# Designing a minibinder against ribosomal protein uS7

The target is a gammaproteobacterial protein containing the domain of uS7, a component of the small ribosomal subunit.

Target sequence: MSRKSRAKTKYVKLNKAMLDSKYASNLIAKLIKYVMKNGKFNQAKSIVYKSIDMFYDDYMKKAATEDEKNLQKTVMVKLLIERIIKMGPDAEVKSKRLGGQSYQVPVSVDADRKVTLVYRVLLKCARKRKGTSMFVNLGRELIDLCAGRGSVIKEFENLRKTVSSNAVFANIKGRSPASGS

Starting binder, 63 residues: SPTEFLVDSLTEWFEHSDEDDAEEQAIDVAQLGMSGFSPEARRRILERLIERMREVRERRRRQ

Here is the predicted structure of the unmutated complex.
Amino acid sequence: MSRKSRAKTKYVKLNKAMLDSKYASNLIAKLIKYVMKNGKFNQAKSIVYKSIDMFYDDYMKKAATEDEKNLQKTVMVKLLIERIIKMGPDAEVKSKRLGGQSYQVPVSVDADRKVTLVYRVLLKCARKRKGTSMFVNLGRELIDLCAGRGSVIKEFENLRKTVSSNAVFANIKGRSPASGS
Amino acid sequence: SPTEFLVDSLTEWFEHSDEDDAEEQAIDVAQLGMSGFSPEARRRILERLIERMREVRERRRRQ
């Protein structure tokens, strides 16, 4: 039984969670915690919700009928979160030591790690934008990511290239170096 | 468009789901999202979603 079989078992729970409002709320709460600086939760919450409003408004301005203008926002938000997480990488590299040498070893990414990676890259790219408020930056990154363009997609491609470049090391069972500073 | 986002996202989710009731779940989410649509629009868009999911099922059967 491979490791991917156990990871797939966890994803079975994720599929049921698409209908569960608590699941979407938990993922949004996790995003808020990643945005948060200096314990300022209410500011981070405002940034996240305003950026999601930007995403929603961008799609709604393309509504061709009155029916489309009535699409439930809560459903669009659930689908937004699901989509951006699925676009993240399925593998990453970790440094491992063997025989006094350090190697970049490909490891698989489980569901919880995938959310972490996606949110880290999303925030990294949003914070690099200059001259506008954080909710505008994050909203633009969400719109770009769902459209399959922008800096977040490029970062995911770079991660995949790094994994591919180190594929020969996939079976190294060395010890991970001590965590940095 | 909002309709394309709904249908594409649910089709993509269905394609990667292995739940026995995944089609029912996708239909339920679509109906919730379209609760403010006219009955004709809901029917048309649901038919489109169901056809997309049938195409995914057909691809799986041939593979």
């Amino acid at each position: 039984m491979s490791r991917k079989s156990r990871a797939k078992t966890k994803y079975v729970k994720l599929n049921k969670a698409m209908l569960d409002s608590k699941y979407a709320s938990n993922l949004i709460a996790k995003l808020i915690k990643y945005v948060m600086k200096n314990g300022k939760f209410n500011q981070a919450k405002s940034i996240v919700y305003k950026s999601i409003d930007m995403f929603y408004d961008d799609y709604m301005k393309k509504a061709a009928t009155e029916d489309e203008k009535n699409l439930q926002k809560t459903v669009m938000v659930k689908l937004l979160i699901e989509r951006i997480i699925k676009m993240g990488p399925d593998a990453e590299v970790k440094s491992k030591r063997l025989g006094g040498q350090s190697y970049q070893v490909p490891v698989s990414v489980d569901a919880d790690r995938k959310v972490t990676l996606v949110y880290r890259v999303l925030l990294k790219c949003a914070r690099k934008r200059k001259g506008t408020s954080m909710f505008v930056n994050l909203g633009r990154e969400l719109i770009d990511l769902c459209a399959g363009r922008g800096s977040v997609i490029k970062e995911f491609e770079n991660l995949r290239k790094t994994v591919s470049s180190n594929a020969v090391f996939a079976n190294i069972k060395g010890r991970s170096p001590a965590s940095g500073s | 468009s909002p309709t394309e986002f709904l249908v594409d996202s649910l089709t993509e989710w269905f394609e990667h789901s292995d739940e026995d009731d995944a089609e029912e779940q996708a239909i339920d989410v679509a109906q919730l999202g379209m609760s403010g649509f006219s009955p004709e629009a809901r029917r048309r868009i649901l038919e489109r979603l169901i056809e997309r999911m049938r195409e995914v099922r057909e691809r799986r059967r041939r593979q």

The site is mostly helical. On the target, Phe55, Tyr59, Met76, Leu79 and Leu80 form a hydrophobic patch, with Arg83 nearby and a more polar stretch from Asp67 to Gln72. The binder meets it mainly with its first two helices and the loop after them. All structures and binding effects here are model predictions, and experiments might show otherwise.

1. The first mutant combines F5L, L6Q, E12N and E19L. In the starting binder, Phe5 sits against the hydrophobic patch, Leu6 grazes the target's Leu71, Val75 and Leu79, Glu12 forms a salt bridge with its Arg83, and Glu19 has no steady partner. Predicted affinity falls steeply, and the mutant cannot be placed reliably. Losing hydrophobic surface and a charge pair together is a plausible cause.

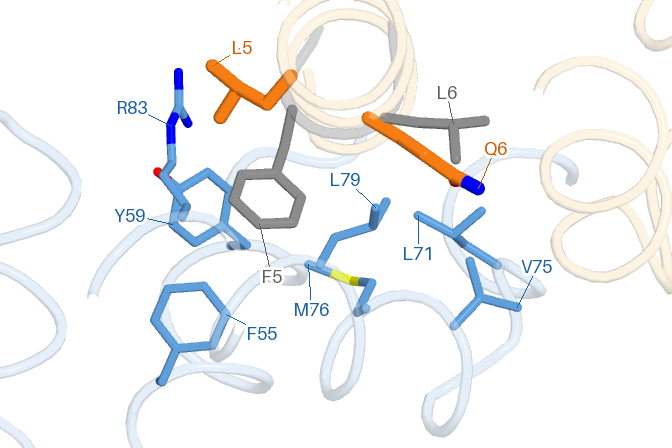
F5L and L6Q overlaid on the earlier pose near target Phe55, Tyr59 and Leu79, with old side chains gray, new ones orange and target residues blue. Dashes in these pictures mark polar contacts in a single prediction; some don't hold up in repeat predictions, and the text doesn't count them.

2. E19L is now paired with F37W. Binder Glu19 makes no lasting contact, while Phe37, in the loop after helix 2, lies against target Asp67, Glu68, Asn70 and Leu71. With these replacements, predicted affinity rises. Trp37 keeps those neighbors and adds a hydrogen bond to the Asp67 backbone, which an indole NH can donate and a phenyl ring cannot. That is the likelier source of the gain, since Leu19 only brushes the target's Lys13. Both replacements enter the running best.

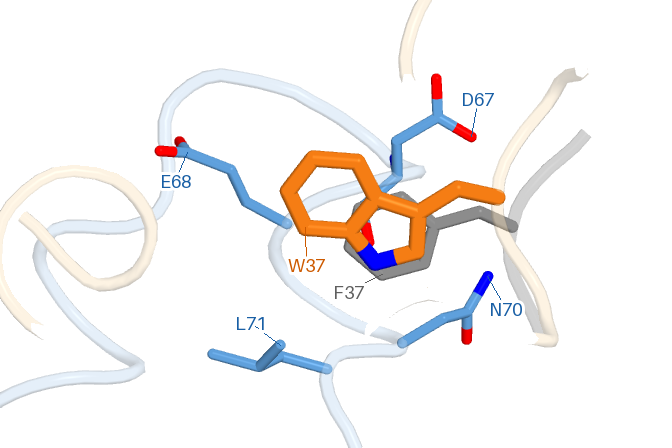
F37W beside target Asp67, Glu68, Asn70 and Leu71.

3. Next come F5H, L6V, H16M and S38G. Besides Phe5 and Leu6 at the patch, these alter the binder's His16, which grazes target Lys86, and Ser38, which hydrogen-bonds to target Asp67 through side chain and backbone. The combination greatly weakens predicted binding, leaving no dependable pose. Histidine is probably too polar for the patch, and glycine has no hydroxyl to offer Asp67.

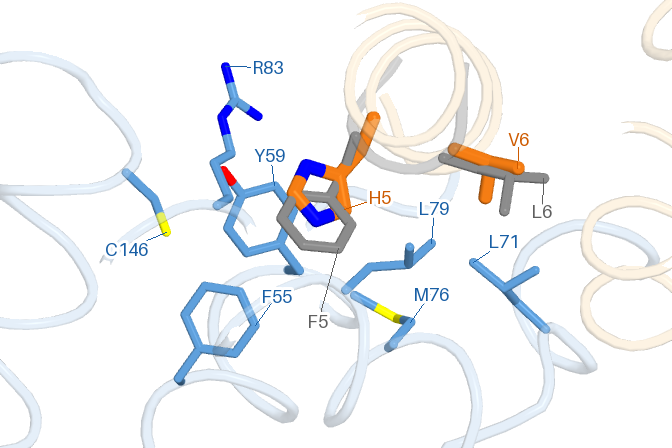
F5H and L6V overlaid on the earlier pose near target Tyr59, Met76 and Leu79.

4. This mutant carries F5R, D8N, H16G and A41M. Binder Phe5 covers the patch, Asp8 and His16 lightly touch target Arg83 and Lys86 respectively, and Ala41 rests on target Asp67. Binding is predicted to be severely impaired, and the complex is too uncertain to read. A positive charge among hydrophobic side chains is the obvious suspect, though it is not tested alone.

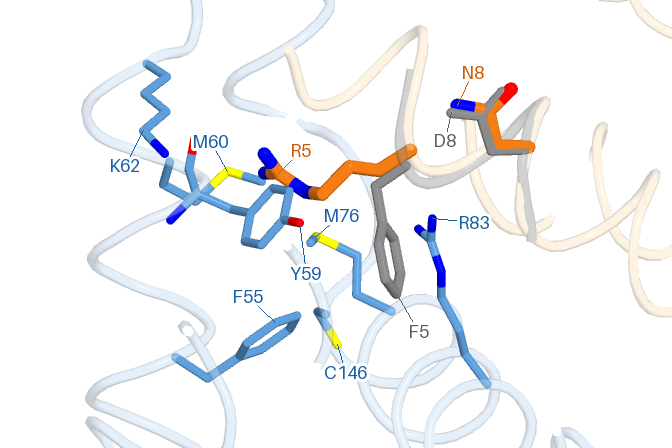
F5R and D8N overlaid on the earlier pose near target Phe55, Tyr59 and Arg83.

5. T3A and W13I both lie in the binder's first helix, where Thr3 hydrogen-bonds to target Glu68 and Trp13 leans on target Leu14. Predicted affinity stays about level with the running best. Ile13 reaches the target's Met18, Glu82, Arg83 and Lys86, but Ala3 touches Glu68 without hydrogen bonds, and binder Glu12 loses its salt bridge. Gains and losses may cancel, and neither replacement is kept.

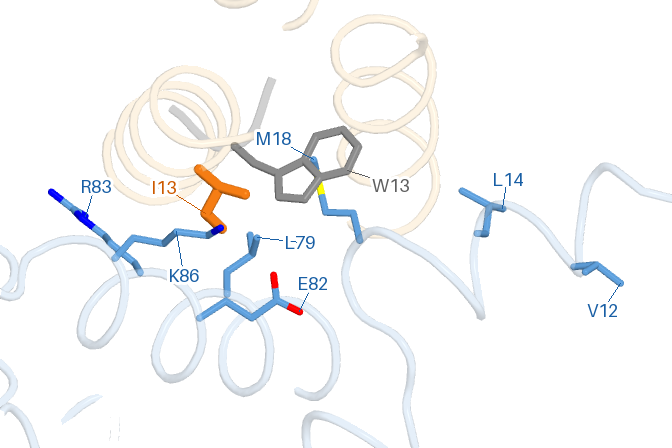
W13I among target Leu14, Met18, Glu82, Arg83 and Lys86.

6. The replacements here are P2V, F5W, L6I and D18E. Binder Pro2 nestles against target Tyr59, Met60, Ala63 and Glu68, Phe5 and Leu6 face the patch and its edge, and Asp18 has no stable contact. With these, computed affinity drops sharply. Val2 loses Met60 and Ala63, whereas Trp5 retains the whole patch and adds target Cys146. The loss at position 2 or a strained fit of the larger ring could be responsible; touching more residues need not mean fitting better.

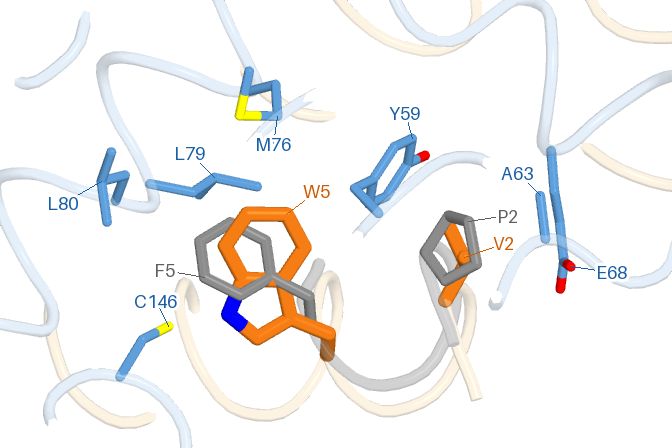
F5W and P2V with target Tyr59, Ala63, Met76 and Cys146.

7. S9K and V29L change binder residues that contact target Leu79 and Leu14, respectively. The pair leaves predicted binding essentially unchanged. Lys9 still meets Leu79, presumably through its hydrocarbon stem, and Leu29 skims target Val75. Elsewhere, binder Phe5 trades Phe55 for Arg83 and Glu12 loses its salt bridge, so the interface seems to absorb some rearrangement. The running best stands.

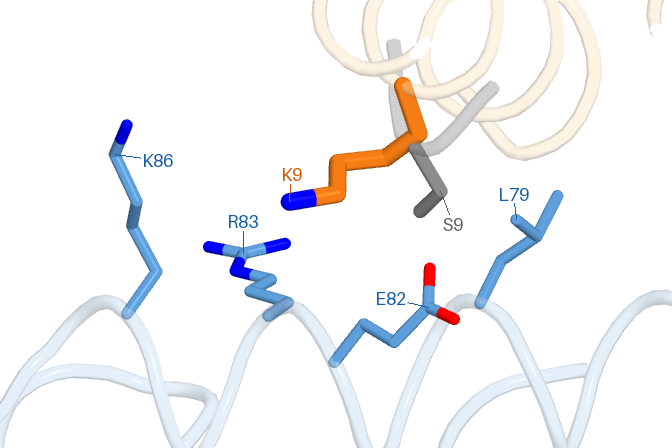
S9K near target Leu79, Glu82, Arg83 and Lys86.

8. W13I returns with S17V, L32E and R43E. In the binder, Trp13 contacts target Leu14, Leu32 in helix 2 contacts target Val75, and Ser17 and Arg43 have no steady partners. In the prediction, binding is improved. Ile13 fits against the target's Leu19, Leu79, Glu82 and Arg83, and binder Phe14 now meets that leucine at position 19 too. Glu32 keeps Val75 and adds a salt bridge to target Lys78, while Val17 just reaches target Tyr11 and Glu43 stays clear. Closer packing and the new charge pair probably both help, though neither is isolated. All four are carried forward.

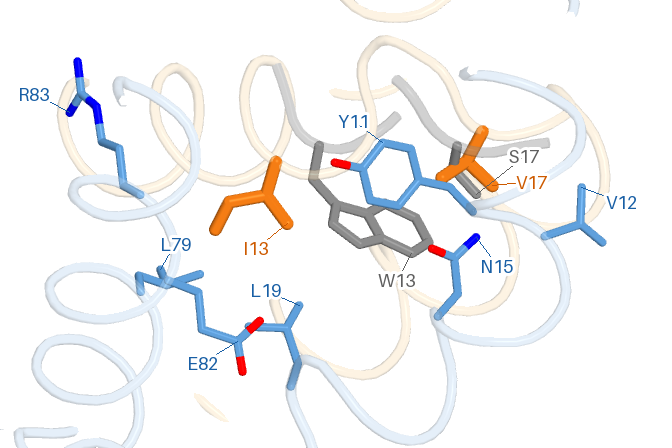
W13I and S17V near target Tyr11, Leu19, Leu79 and Arg83.

9. This mutant has L6K, H16F, D18Y and W37F. Binder Leu6 grazes target Leu71 and Leu79, His16 makes light contacts including target Tyr11 and Lys86, Asp18 is free, and Trp37 bonds to the target's Asp67 backbone. Predicted affinity falls far below the running best, with no trustworthy pose. A charge beside the target's leucines and the missing indole NH could both contribute.

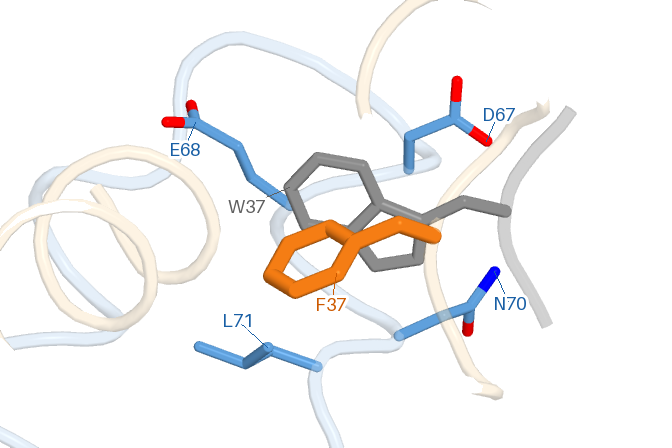
W37F overlaid on the earlier pose beside target Asp67, Glu68, Asn70 and Leu71.

10. F5V, L6F, I13G and E32Q alter the binder's two residues at the patch, its isoleucine against target Leu19 and Leu79, and its partner for target Lys78. With this set, predicted affinity collapses, and no placement is convincing. Valine and glycine remove packing surface, glycine tends to loosen helices, and glutamine lacks a charge, so several causes are plausible.

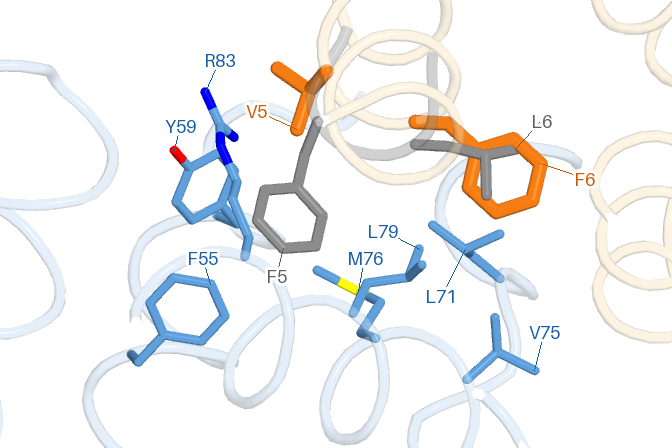
F5V and L6F overlaid on the earlier pose near target Phe55, Val75 and Leu79.

11. I13W and E32L restore starting residues, alongside D18E and Q25R. Binder Ile13 bridges target Leu19 and the Leu79 helix, Glu32 pairs with target Lys78, Asp18 has no partner, and Gln25 touches target Asn15 and hydrogen-bonds to the backbone of target Lys16. Together they weaken predicted binding. Trp13 keeps only Leu19, Leu32 has no salt bridge, and Arg25 gives up the glutamine's contacts. Any of these losses could account for the decline.

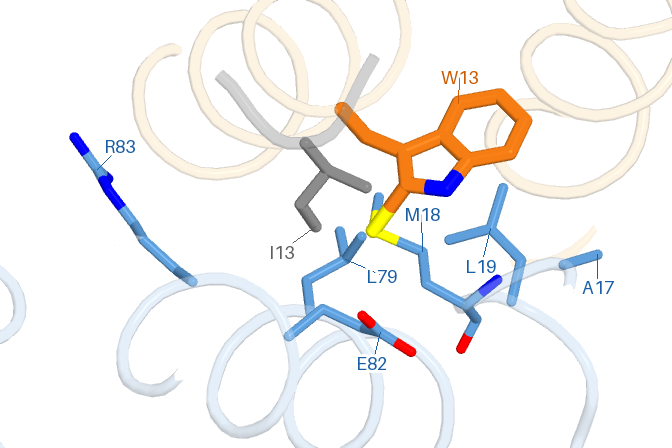
I13W near target Leu19, Leu79, Glu82 and Arg83.

12. I13W is now combined with W37F, changing the binder's contact with target Leu19, Leu79, Glu82 and Arg83 and its ring beside target Asp67. Modelled binding is impaired. Trp13 loses Leu79 and Arg83, while Phe37 keeps its neighbors but not the hydrogen bond. This supports the inferences from mutants 2 and 8, without separating the two positions.

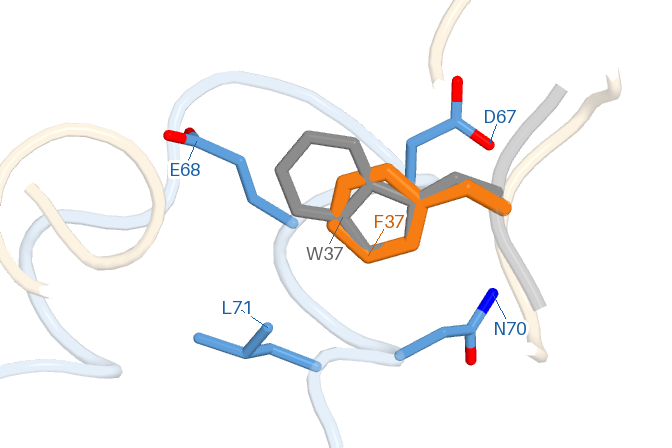
W37F against target Asp67, Glu68, Asn70 and Leu71.

13. P2Y and D21Y introduce two tyrosines. Binder Pro2 lies against target Tyr59, Met60, Ala63 and Glu68, and Asp21 only skims target Val12. For this mutant, predicted affinity falls steeply. Tyr2 loses Met60 and Ala63, as valine did, Tyr21 brushes target Asn15, and binder Glu12 loses its salt bridge. Proline's compact ring, well suited to starting a helix, may fit this corner especially well.

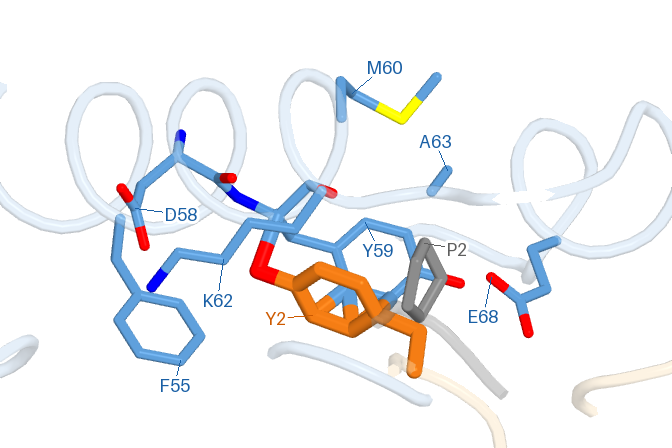
P2Y near target Tyr59, Met60, Ala63 and Glu68.

14. F5L reappears with only D18E, so one replacement is at the hydrophobic patch and the other at a binder position without steady contact. With these, predicted affinity falls. Leu5 keeps most of the patch and reaches target Arg83 but misses Phe55. The binder's Ser9 and Glu12 lose their polar bonds to Arg83, and Leu10 leaves target Leu79. Since Glu18 stays unengaged, the smaller side chain at position 5 is the likelier cause.

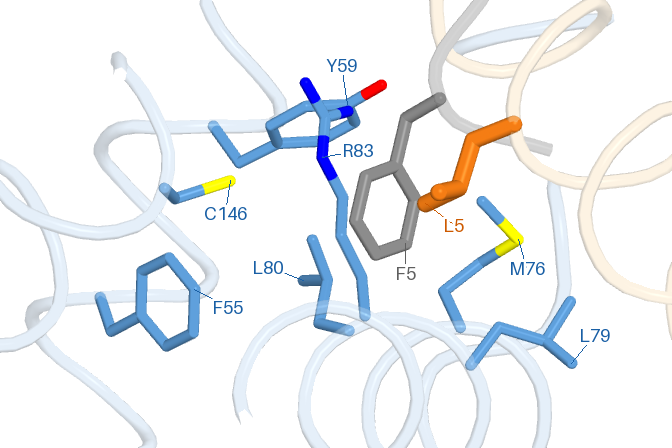
F5L among target Phe55, Tyr59, Met76, Leu79 and Leu80.

15. S1A and E32I replace the binder's first residue, which grazes target Tyr59, Lys62 and Glu68, and the glutamate that contacts target Val75 and Lys78. The pair is predicted to weaken binding greatly. Ala1 has no lasting contact, and Ile32 keeps Val75 without the salt bridge. The lost charge pair is a likely factor, though the contacts alone hardly explain so large a drop.

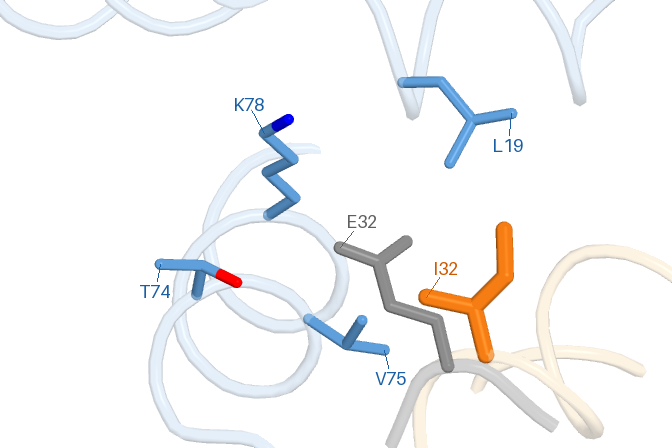
E32I near target Leu19, Thr74, Val75 and Lys78.

16. E12A and E15I remove two binder acids: Glu12 pairs with target Arg83, while Glu15 has no steady partner. Binding is expected to be impaired. Neither new side chain engages the target. The missing salt bridge may matter, but mutants 5 and 7 lost it and stayed level, so the effect could also involve position 15 or reduced negative charge facing a basic target.

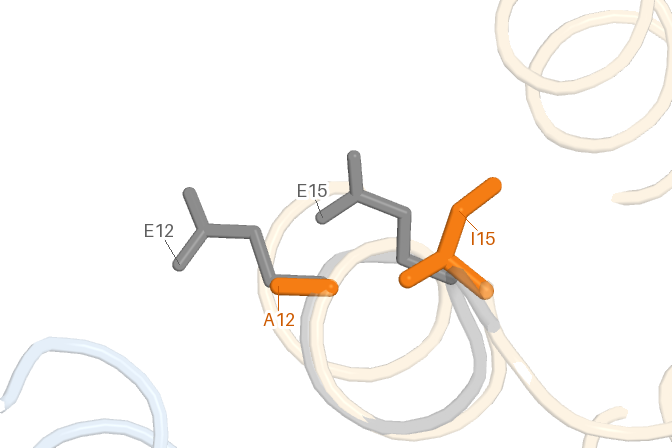
E12A and E15I, with the old binder overlaid on the new pose and no target residue close enough to draw.

17. F5I and E32A change the binder's ring on the patch and its partner for target Lys78. Predicted affinity drops far below the running best. The binder shifts: Ile5 misses target Phe55 and Leu79, Ala32 makes only glancing contacts, and Ile13 pulls away from target Leu79, Glu82 and Arg83. Trimming an anchor on each helix probably lets the whole interface slip.

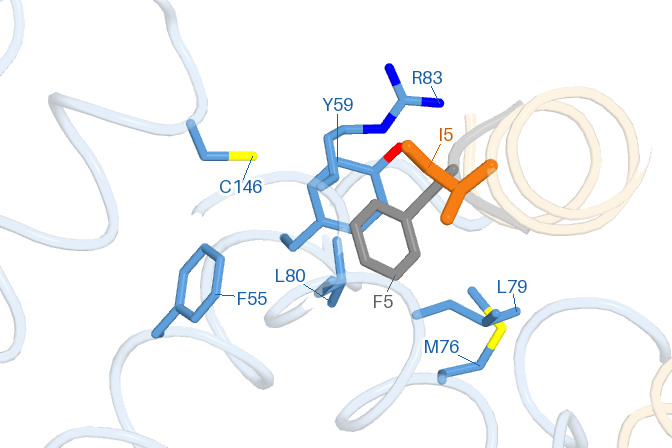
F5I among target Phe55, Tyr59, Met76, Leu80 and Arg83.

18. P2Y is paired with V29S. Binder Pro2 occupies its corner by target Tyr59 and Ala63, and Val29 rests on target Leu19. With these replacements, predicted affinity falls sharply and the pose becomes uncertain. Tyrosine may again fit poorly, while serine offers the leucine little hydrophobic surface.

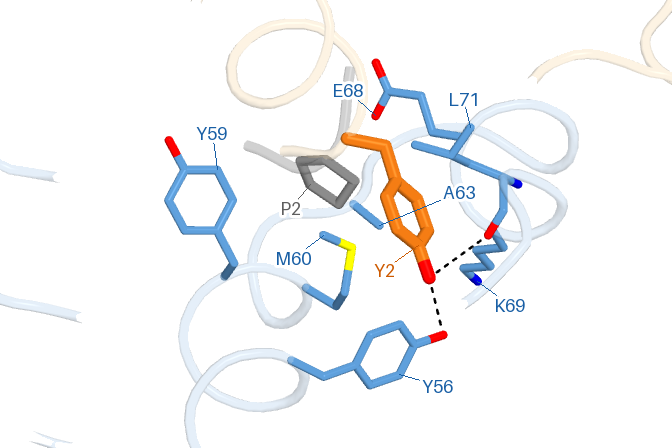
P2Y near target Tyr59, Met60, Ala63 and Glu68.

The best design overall is mutant 8, which carries W13I, S17V, E19L, L32E, F37W and R43E. Its interface is modelled with confidence, and it is predicted to bind far better than the starting design.

Final sequence: SPTEFLVDSLTEIFEHVDLDDAEEQAIDVAQEGMSGWSPEARERILERLIERMREVRERRRRQ

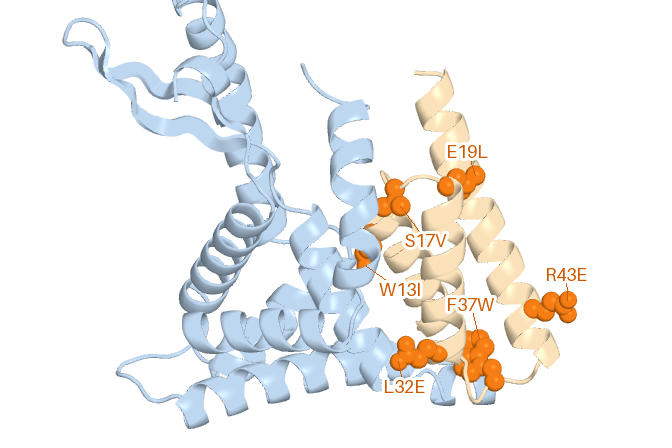
The final complex, with the target pale blue, the binder pale orange and side chains that differ from the start as orange spheres.

The predictions favor a binder whose first helix presents a compact proline at position 2 to target Tyr59, Met60 and Ala63, phenylalanine at 5 to the hydrophobic patch, and isoleucine at 13 between target Leu19 and Leu79. Around this core they favor acids facing the target's bases, Glu32 at Lys78 and, less clearly, Glu12 at Arg83. The favored binder also keeps Val29 against target Leu19 and Gln25 by target Asn15 and Lys16, with Trp37 and Ser38 donating hydrogen bonds to target Asp67.

The predictions disfavor replacing Pro2 or Phe5, neutralizing Glu32, and returning to a bulky ring at 13 or to phenylalanine at 37. Because every mutant combines replacements, these preferences are inferred from patterns, and they are firmest where different combinations agree.